Mutating a minibinder against a DUF192 protein

The target was the DUF192 domain-containing protein from Olsenella profusa.

Target sequence: MSATVVRHVRTPTWSGDVRVLDTFSQRLRGLLGTNASTLPVLICRCSSIHTVGMGYPIDVAFVDGRGVVCGVHRGLMPGKVVSCHGARCVLERPSHSGIWVRESERLEF

Starting binder sequence: LDEYENAIIYIIRLIEYAGVKPSKEQIEKIKRFIAAIKERLKREGIESPNLEDGLSILEAVLAKLQ

In silico complex, binder last:
Amino acid sequence: MSATVVRHVRTPTWSGDVRVLDTFSQRLRGLLGTNASTLPVLICRCSSIHTVGMGYPIDVAFVDGRGVVCGVHRGLMPGKVVSCHGARCVLERPSHSGIWVRESERLEF
Amino acid sequence: LDEYENAIIYIIRLIEYAGVKPSKEQIEKIKRFIAAIKERLKREGIESPNLEDGLSILEAVLAKLQ
């Protein structure tokens, strides 16, 4: 399965289209090698991320198995590692000042 | 099996994207890890295209180091 799926995601405070990264190659790349205008990504089966090799800071949201945001990091600089106990997937975007998801919000698709 | 995929991604990113150069001992540990996964897939009759893709990529990465 080589085609990237785009899904529309809603929370009480944020909505947007995201690229769902599910295959090994998609998850391996994540946001690596992209520019700061790329769509946010939802990385499946993920509870820990690092920003090594990134060219810009990212906003991160960890999401648990119920679809609830369990950890948020904004402006995460390159060269960091963060994780969230209980997370099942991770939402990432290039950092900007716009609204982002908040802890305890449920993602709706 | 998700744990295997995540570990493989992490290893590939460290070597290929972060420029980490594993020691000879670390390379051997990674090779044993690959072999153990392949044996488990065969023993349990599991088909996992994502994991198989990951193992193939990791093997290619190790081959470049040797």

All structures and binding effects described here were predicted by computation, not measured in a laboratory.

Predicted affinity following N6E+N50Q turned out higher than that of the starting binder. In the binder's first helix, Asn6 had hydrogen-bonded to target Arg27, whereas Glu6 bonded to the backbone and side chain of target Ser47. In the third helix, Gln50 kept the contact Asn50 had made with target Thr23, and added hydrogen bonds to Arg27, Arg45 and the backbone of Asp22 and Phe24. Longer side chains may have reached these partners more easily, although the credit could not be divided. This mutant became the working design.

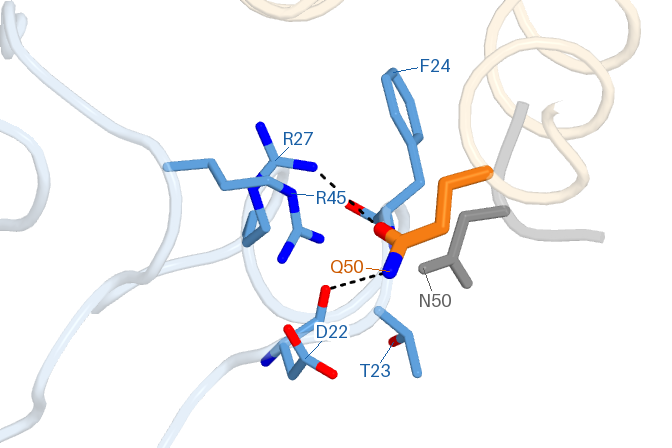
N50Q near target Asp22, Thr23, Phe24, Arg27 and Arg45, with the old side chain gray, the new one orange and target residues blue. Here and below, any dashes link polar atoms that lie close in one sampled model; the text follows the consensus of the predictions, so the two can differ.

With L1N applied, predicted binding was enhanced. Neither leucine nor asparagine at the binder's amino terminus touched the target consistently, so the contacts did not explain the gain. The mutation was kept.

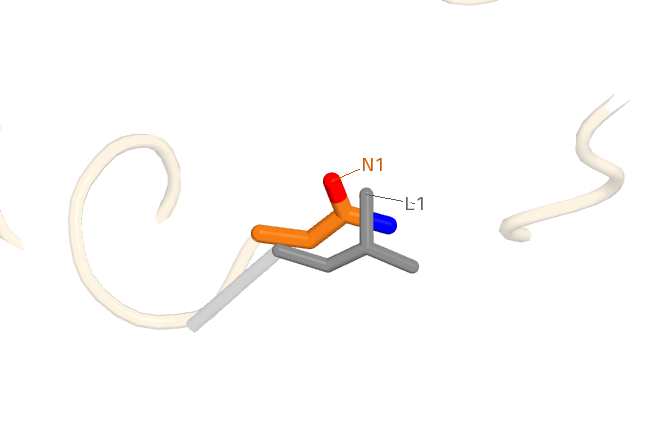
L1N, with no target residue close enough to be drawn.

Computed against the working design, Q50R was negative for binding. The hydrogen bonds of binder Gln50 disappeared, and the arginine lay against target Arg45 and close to Arg27. Repulsion among these positive charges probably added to the loss. Gln50 was retained.

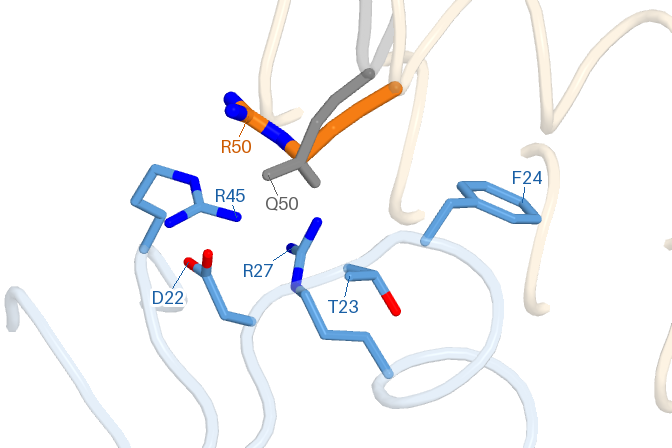
Q50R near target Phe24, Arg27 and Arg45.

The predicted change in binding for Q50L was a large decrease. Binder Leu50 still rested on target Thr23, but a hydrocarbon side chain cannot form glutamine's hydrogen bonds. Together, the arginine and leucine mutants suggested that this site needed a polar group without positive charge. Gln50 again stayed.

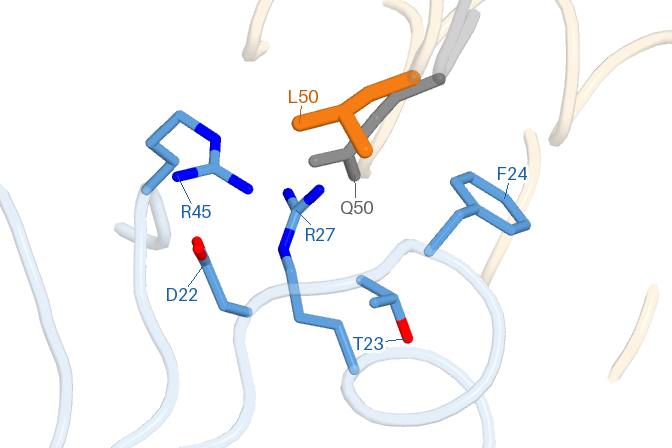
Q50L near target Asp22, Thr23, Phe24 and Arg27.

With the working design as the baseline, E6K sharply lowered predicted affinity. Binder Glu6 had touched target Cys46 and hydrogen-bonded to Ser47 and the backbone of Ser47 and Ser48. Lys6 kept only the bond to the Ser47 side chain, and a new contact between binder Gln50 and target Phe24 did not compensate. A carboxylate can accept hydrogen bonds from backbone amides while lysine cannot, which likely explained the difference. Glu6 was retained.

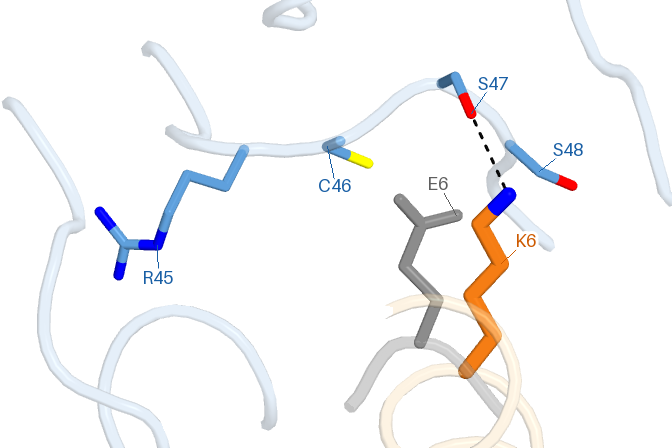
E6K near target Cys46, Ser47 and Ser48.

Modelled affinity following D2Y turned out higher. Asp2, in the binder's opening loop, had contacted only target Arg45, while Tyr2 spread across Arg45, Cys46 and Arg88. Aromatic rings pack well against arginine side chains, and the broader contact probably helped. Binder Glu6 also came to touch target Ser48, although Gln50 lost its bond to Arg45. Tyr2 entered the working design.

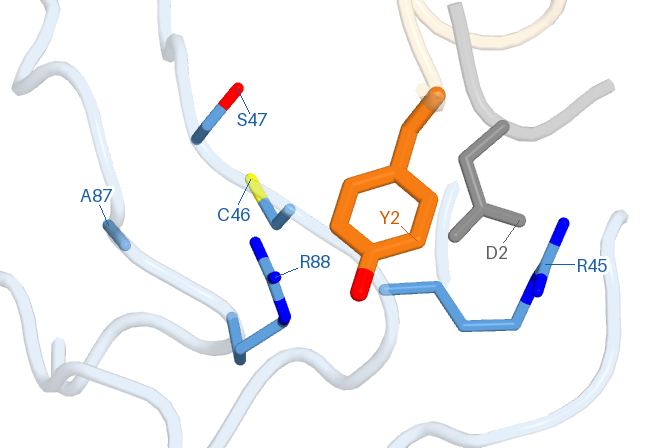
D2Y near target Arg45, Cys46 and Arg88.

With Y17F applied, binding was expected to stay about the same. Either ring at this position in the binder's first helix lay against target Leu32, so the hydroxyl appeared to contribute little. The working design kept Tyr17.

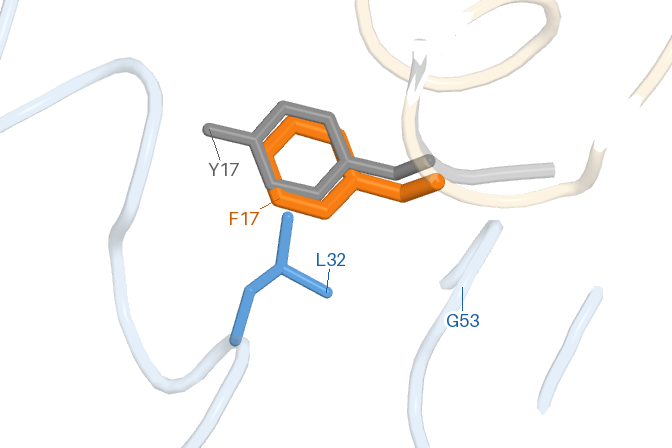
Y17F near target Leu32 and Gly53.

The computed outcome of I9K was negative for binding. Ile9, in the binder's first helix, had packed against Phe24, Arg27 and Leu28 of a target helix. Lys9 still reached Phe24 and Leu28 but brought a positive charge close to Arg27, probably a poor substitute for a nonpolar contact. Among other shifts, binder Glu5 lost its salt bridge to target Arg45. The mutation was discarded.

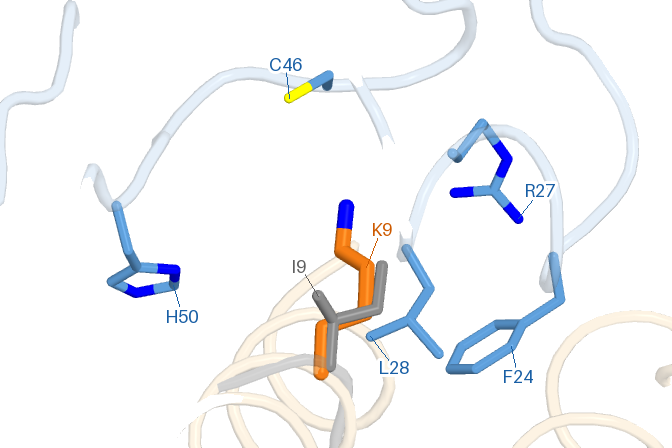
I9K near target Phe24, Arg27 and Leu28.

For I12F, the predicted change in binding was a large decrease. Binder Ile12, one helical turn beyond Ile9, had touched both target Phe24 and Leu28, but Phe12 touched only Leu28. Neighboring contacts rearranged too: binder Glu5 lost its bridge to Arg45, Ile9 left Arg27, and Arg13 no longer packed against Leu28. The ring was hydrophobic but apparently the wrong shape for the space. Ile12 stayed.

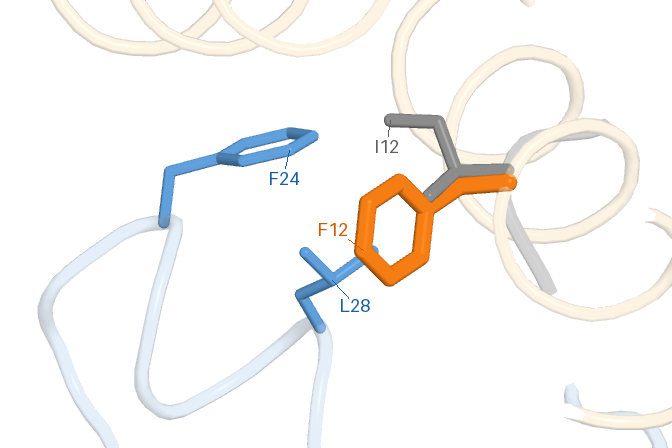
I12F near target Phe24 and Leu28.

Relative to the working design, I8L+L55F raised predicted affinity. Leu8, in the binder's first helix, lay on target Phe24 just as Ile8 had, and position 55 in the third helix had no lasting target contact before or after. Elsewhere, binder Glu5 gained packing against target Arg27, Gln50 against Arg45, and Asp53 against Phe24. The binder may have seated more closely, but neither mutation could be singled out. Both were carried forward.

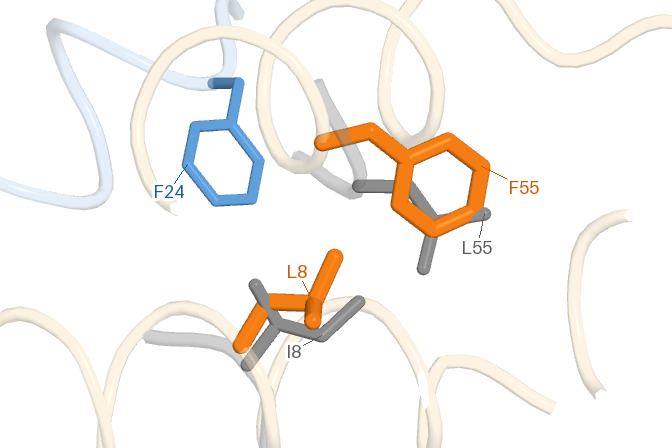
I8L+L55F, shown with target Phe24.

Predicted affinity following R13W+I57F turned out much lower. Arg13, in the binder's first helix, had hydrogen-bonded to the backbone of target Arg27, Leu28 and His50 while lying against Leu28, Leu32 and His50. Trp13 kept that packing and reached Arg29, but traded those bonds for one to the Val52 backbone. In the binder's third helix, Phe57 kept Ile57's contact with target Leu28 and lost that with Phe24. Either the missing bonds or the bulkier rings could have been responsible, and neither mutation was kept.

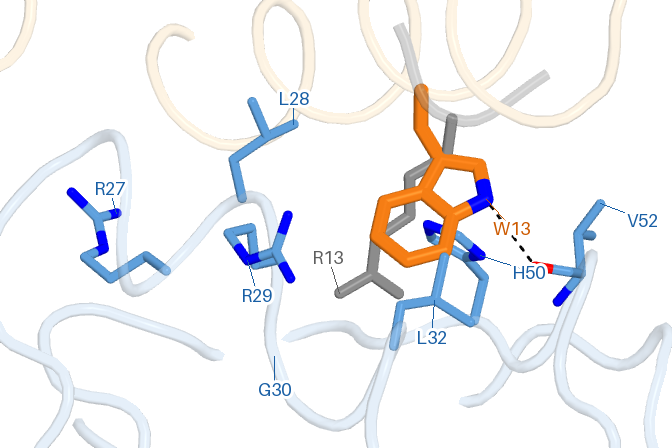
R13W near target Arg27, Leu28, Leu32, His50 and Val52.

With E5Q+R13K applied, predicted binding was greatly reduced. The mutant could not be placed reliably on the target, so its contacts were unknown. Glu5, in the binder's first helix, had formed salt bridges with target Arg27 and Arg45, which neutral glutamine cannot do. Lysine kept the charge of binder Arg13 but lacked its broad guanidinium group, well suited to bonding with several backbone carbonyls. Either loss might have mattered, and the pair was discarded.

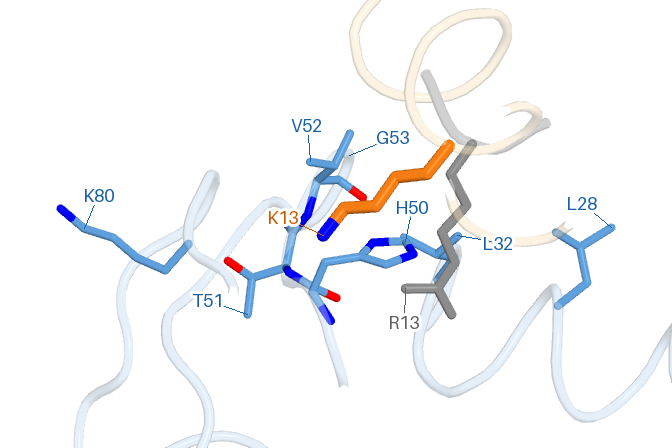
R13K, laid onto the earlier design's pose, near target Leu28, Leu32, His50 and Val52.

Computed against the working design, Y2D+I9Q was strongly negative for binding. Binder Asp2 only grazed target Arg45, giving up the tyrosine's contacts with Cys46 and Arg88. Binder Gln9 still touched target Phe24 and Leu28 and bonded to the Phe24 backbone, but left Arg27. Binder Arg13 also lost its bond to the target His50 backbone. Reversing the earlier D2Y gain probably contributed, while the share due to Gln9 remained unknown. Neither mutation was adopted.

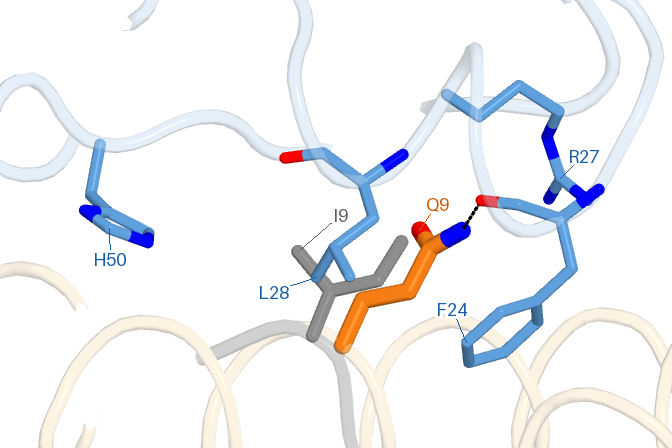
I9Q near target Phe24, Arg27 and Leu28.

The predicted change in binding for Y2F was an increase. Binder Phe2 preserved the contacts with target Arg45, Cys46 and Arg88 and added Ser47, although binder Gln50 no longer lay against Arg45. The ring therefore seemed to be the useful part of tyrosine, and it may have fitted more snugly without the hydroxyl. Phe2 joined the working design.

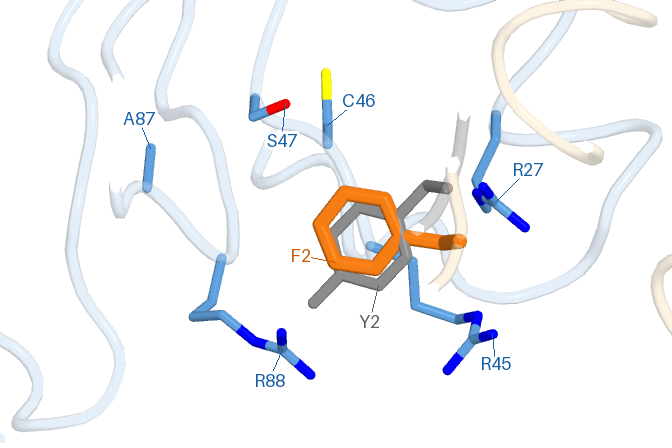
Y2F near target Arg45, Cys46, Ser47 and Arg88.

Taking the working design as the baseline, R13E lowered predicted affinity. Binder Glu13 touched target Leu28 and His50 and hydrogen-bonded to the histidine, but lost arginine's backbone bonds and its contact with Leu32. Binder Tyr10 also parted from target His50. A carboxylate cannot donate hydrogen bonds to backbone carbonyls, which probably accounted for part of the loss. Arg13 was retained.

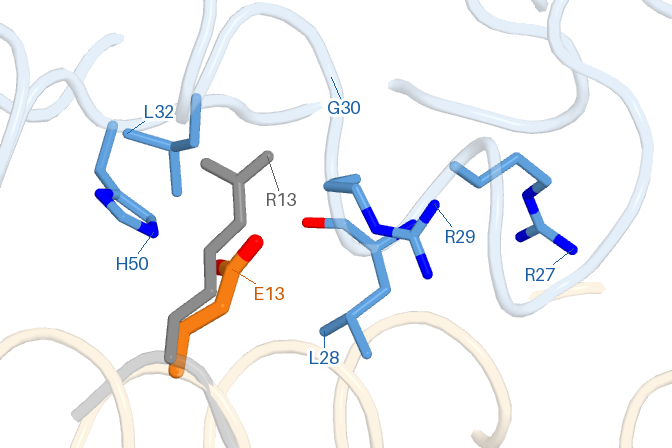
R13E near target Leu28, Leu32 and His50.

Modelled affinity following I9P turned out far lower. No dependable bound arrangement emerged to compare with binder Ile9's packing on target Phe24, Arg27 and Leu28. Proline lacks the amide hydrogen needed within a helix, so it may have distorted the binder's main contact helix besides removing nonpolar surface. Ile9 stayed.

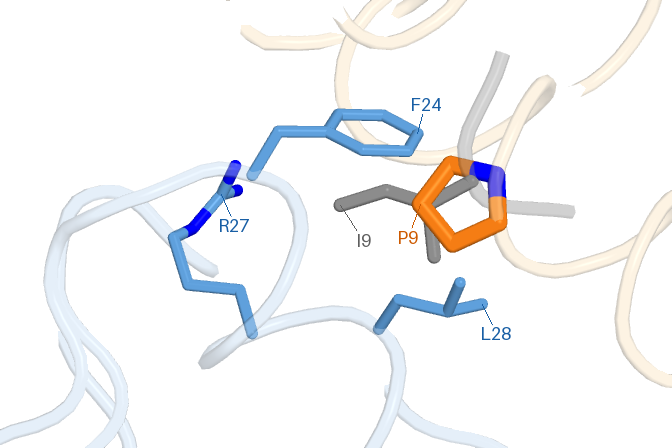
I9P near target Phe24, Arg27 and Leu28.

With I12L applied, binding was expected to be greatly reduced. Binder Ile12 had rested on target Phe24 and Leu28, but the mutant's position on the target was too uncertain to assign contacts. Leucine has the same size and differs in where it branches. Taken with I12F, this suggested that shape mattered here beyond hydrophobicity alone. The mutation was discarded.

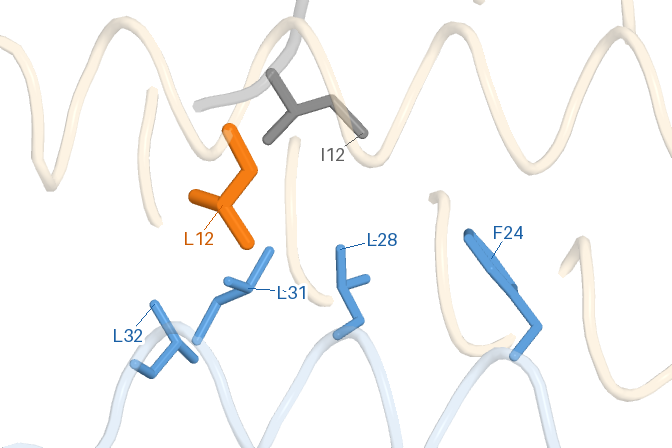
I12L near target Phe24, Leu28, Leu31 and Leu32.

The best design overall carried L1N+D2F+N6E+I8L+N50Q+L55F. It had a confidently modelled interface and was predicted to bind far better than the starting binder.

Final binder sequence: NFEYEEALIYIIRLIEYAGVKPSKEQIEKIKRFIAAIKERLKREGIESPQLEDGFSILEAVLAKLQ

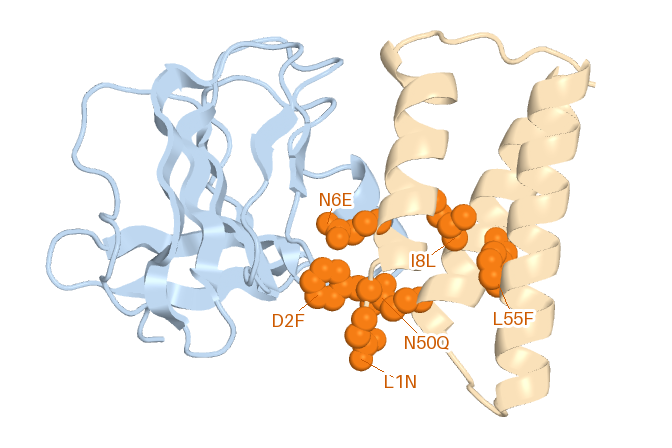
The final complex, with the target pale blue, the binder pale orange and side chains that differ from the start as orange spheres.

Against this target, the predictions favored a nonpolar binder surface over target Phe24, Leu28 and Leu32, formed mainly by Leu8, Ile9, Ile12, Tyr17 and Ile57. Binder positions 9 and 12 did best with isoleucine, while position 17 accepted either tyrosine or phenylalanine. Around this surface, they favored an aromatic ring at binder position 2, preferably phenylalanine, against target Arg45, Cys46 and Arg88, and Glu6 bonding to the backbone of target Ser47 and Ser48. They also favored binder Arg13 at the backbone of target Leu28 and His50, and binder Gln50 bonding to target Asp22, Phe24 and Arg27. Binder Glu5 bridged target Arg27 and Arg45, though it was never mutated alone. The changes to avoid, by these predictions, were positive charge at binder positions 6, 9 and 50, leucine at 50, glutamate at 13, proline at 9, and leucine or phenylalanine in place of Ile12.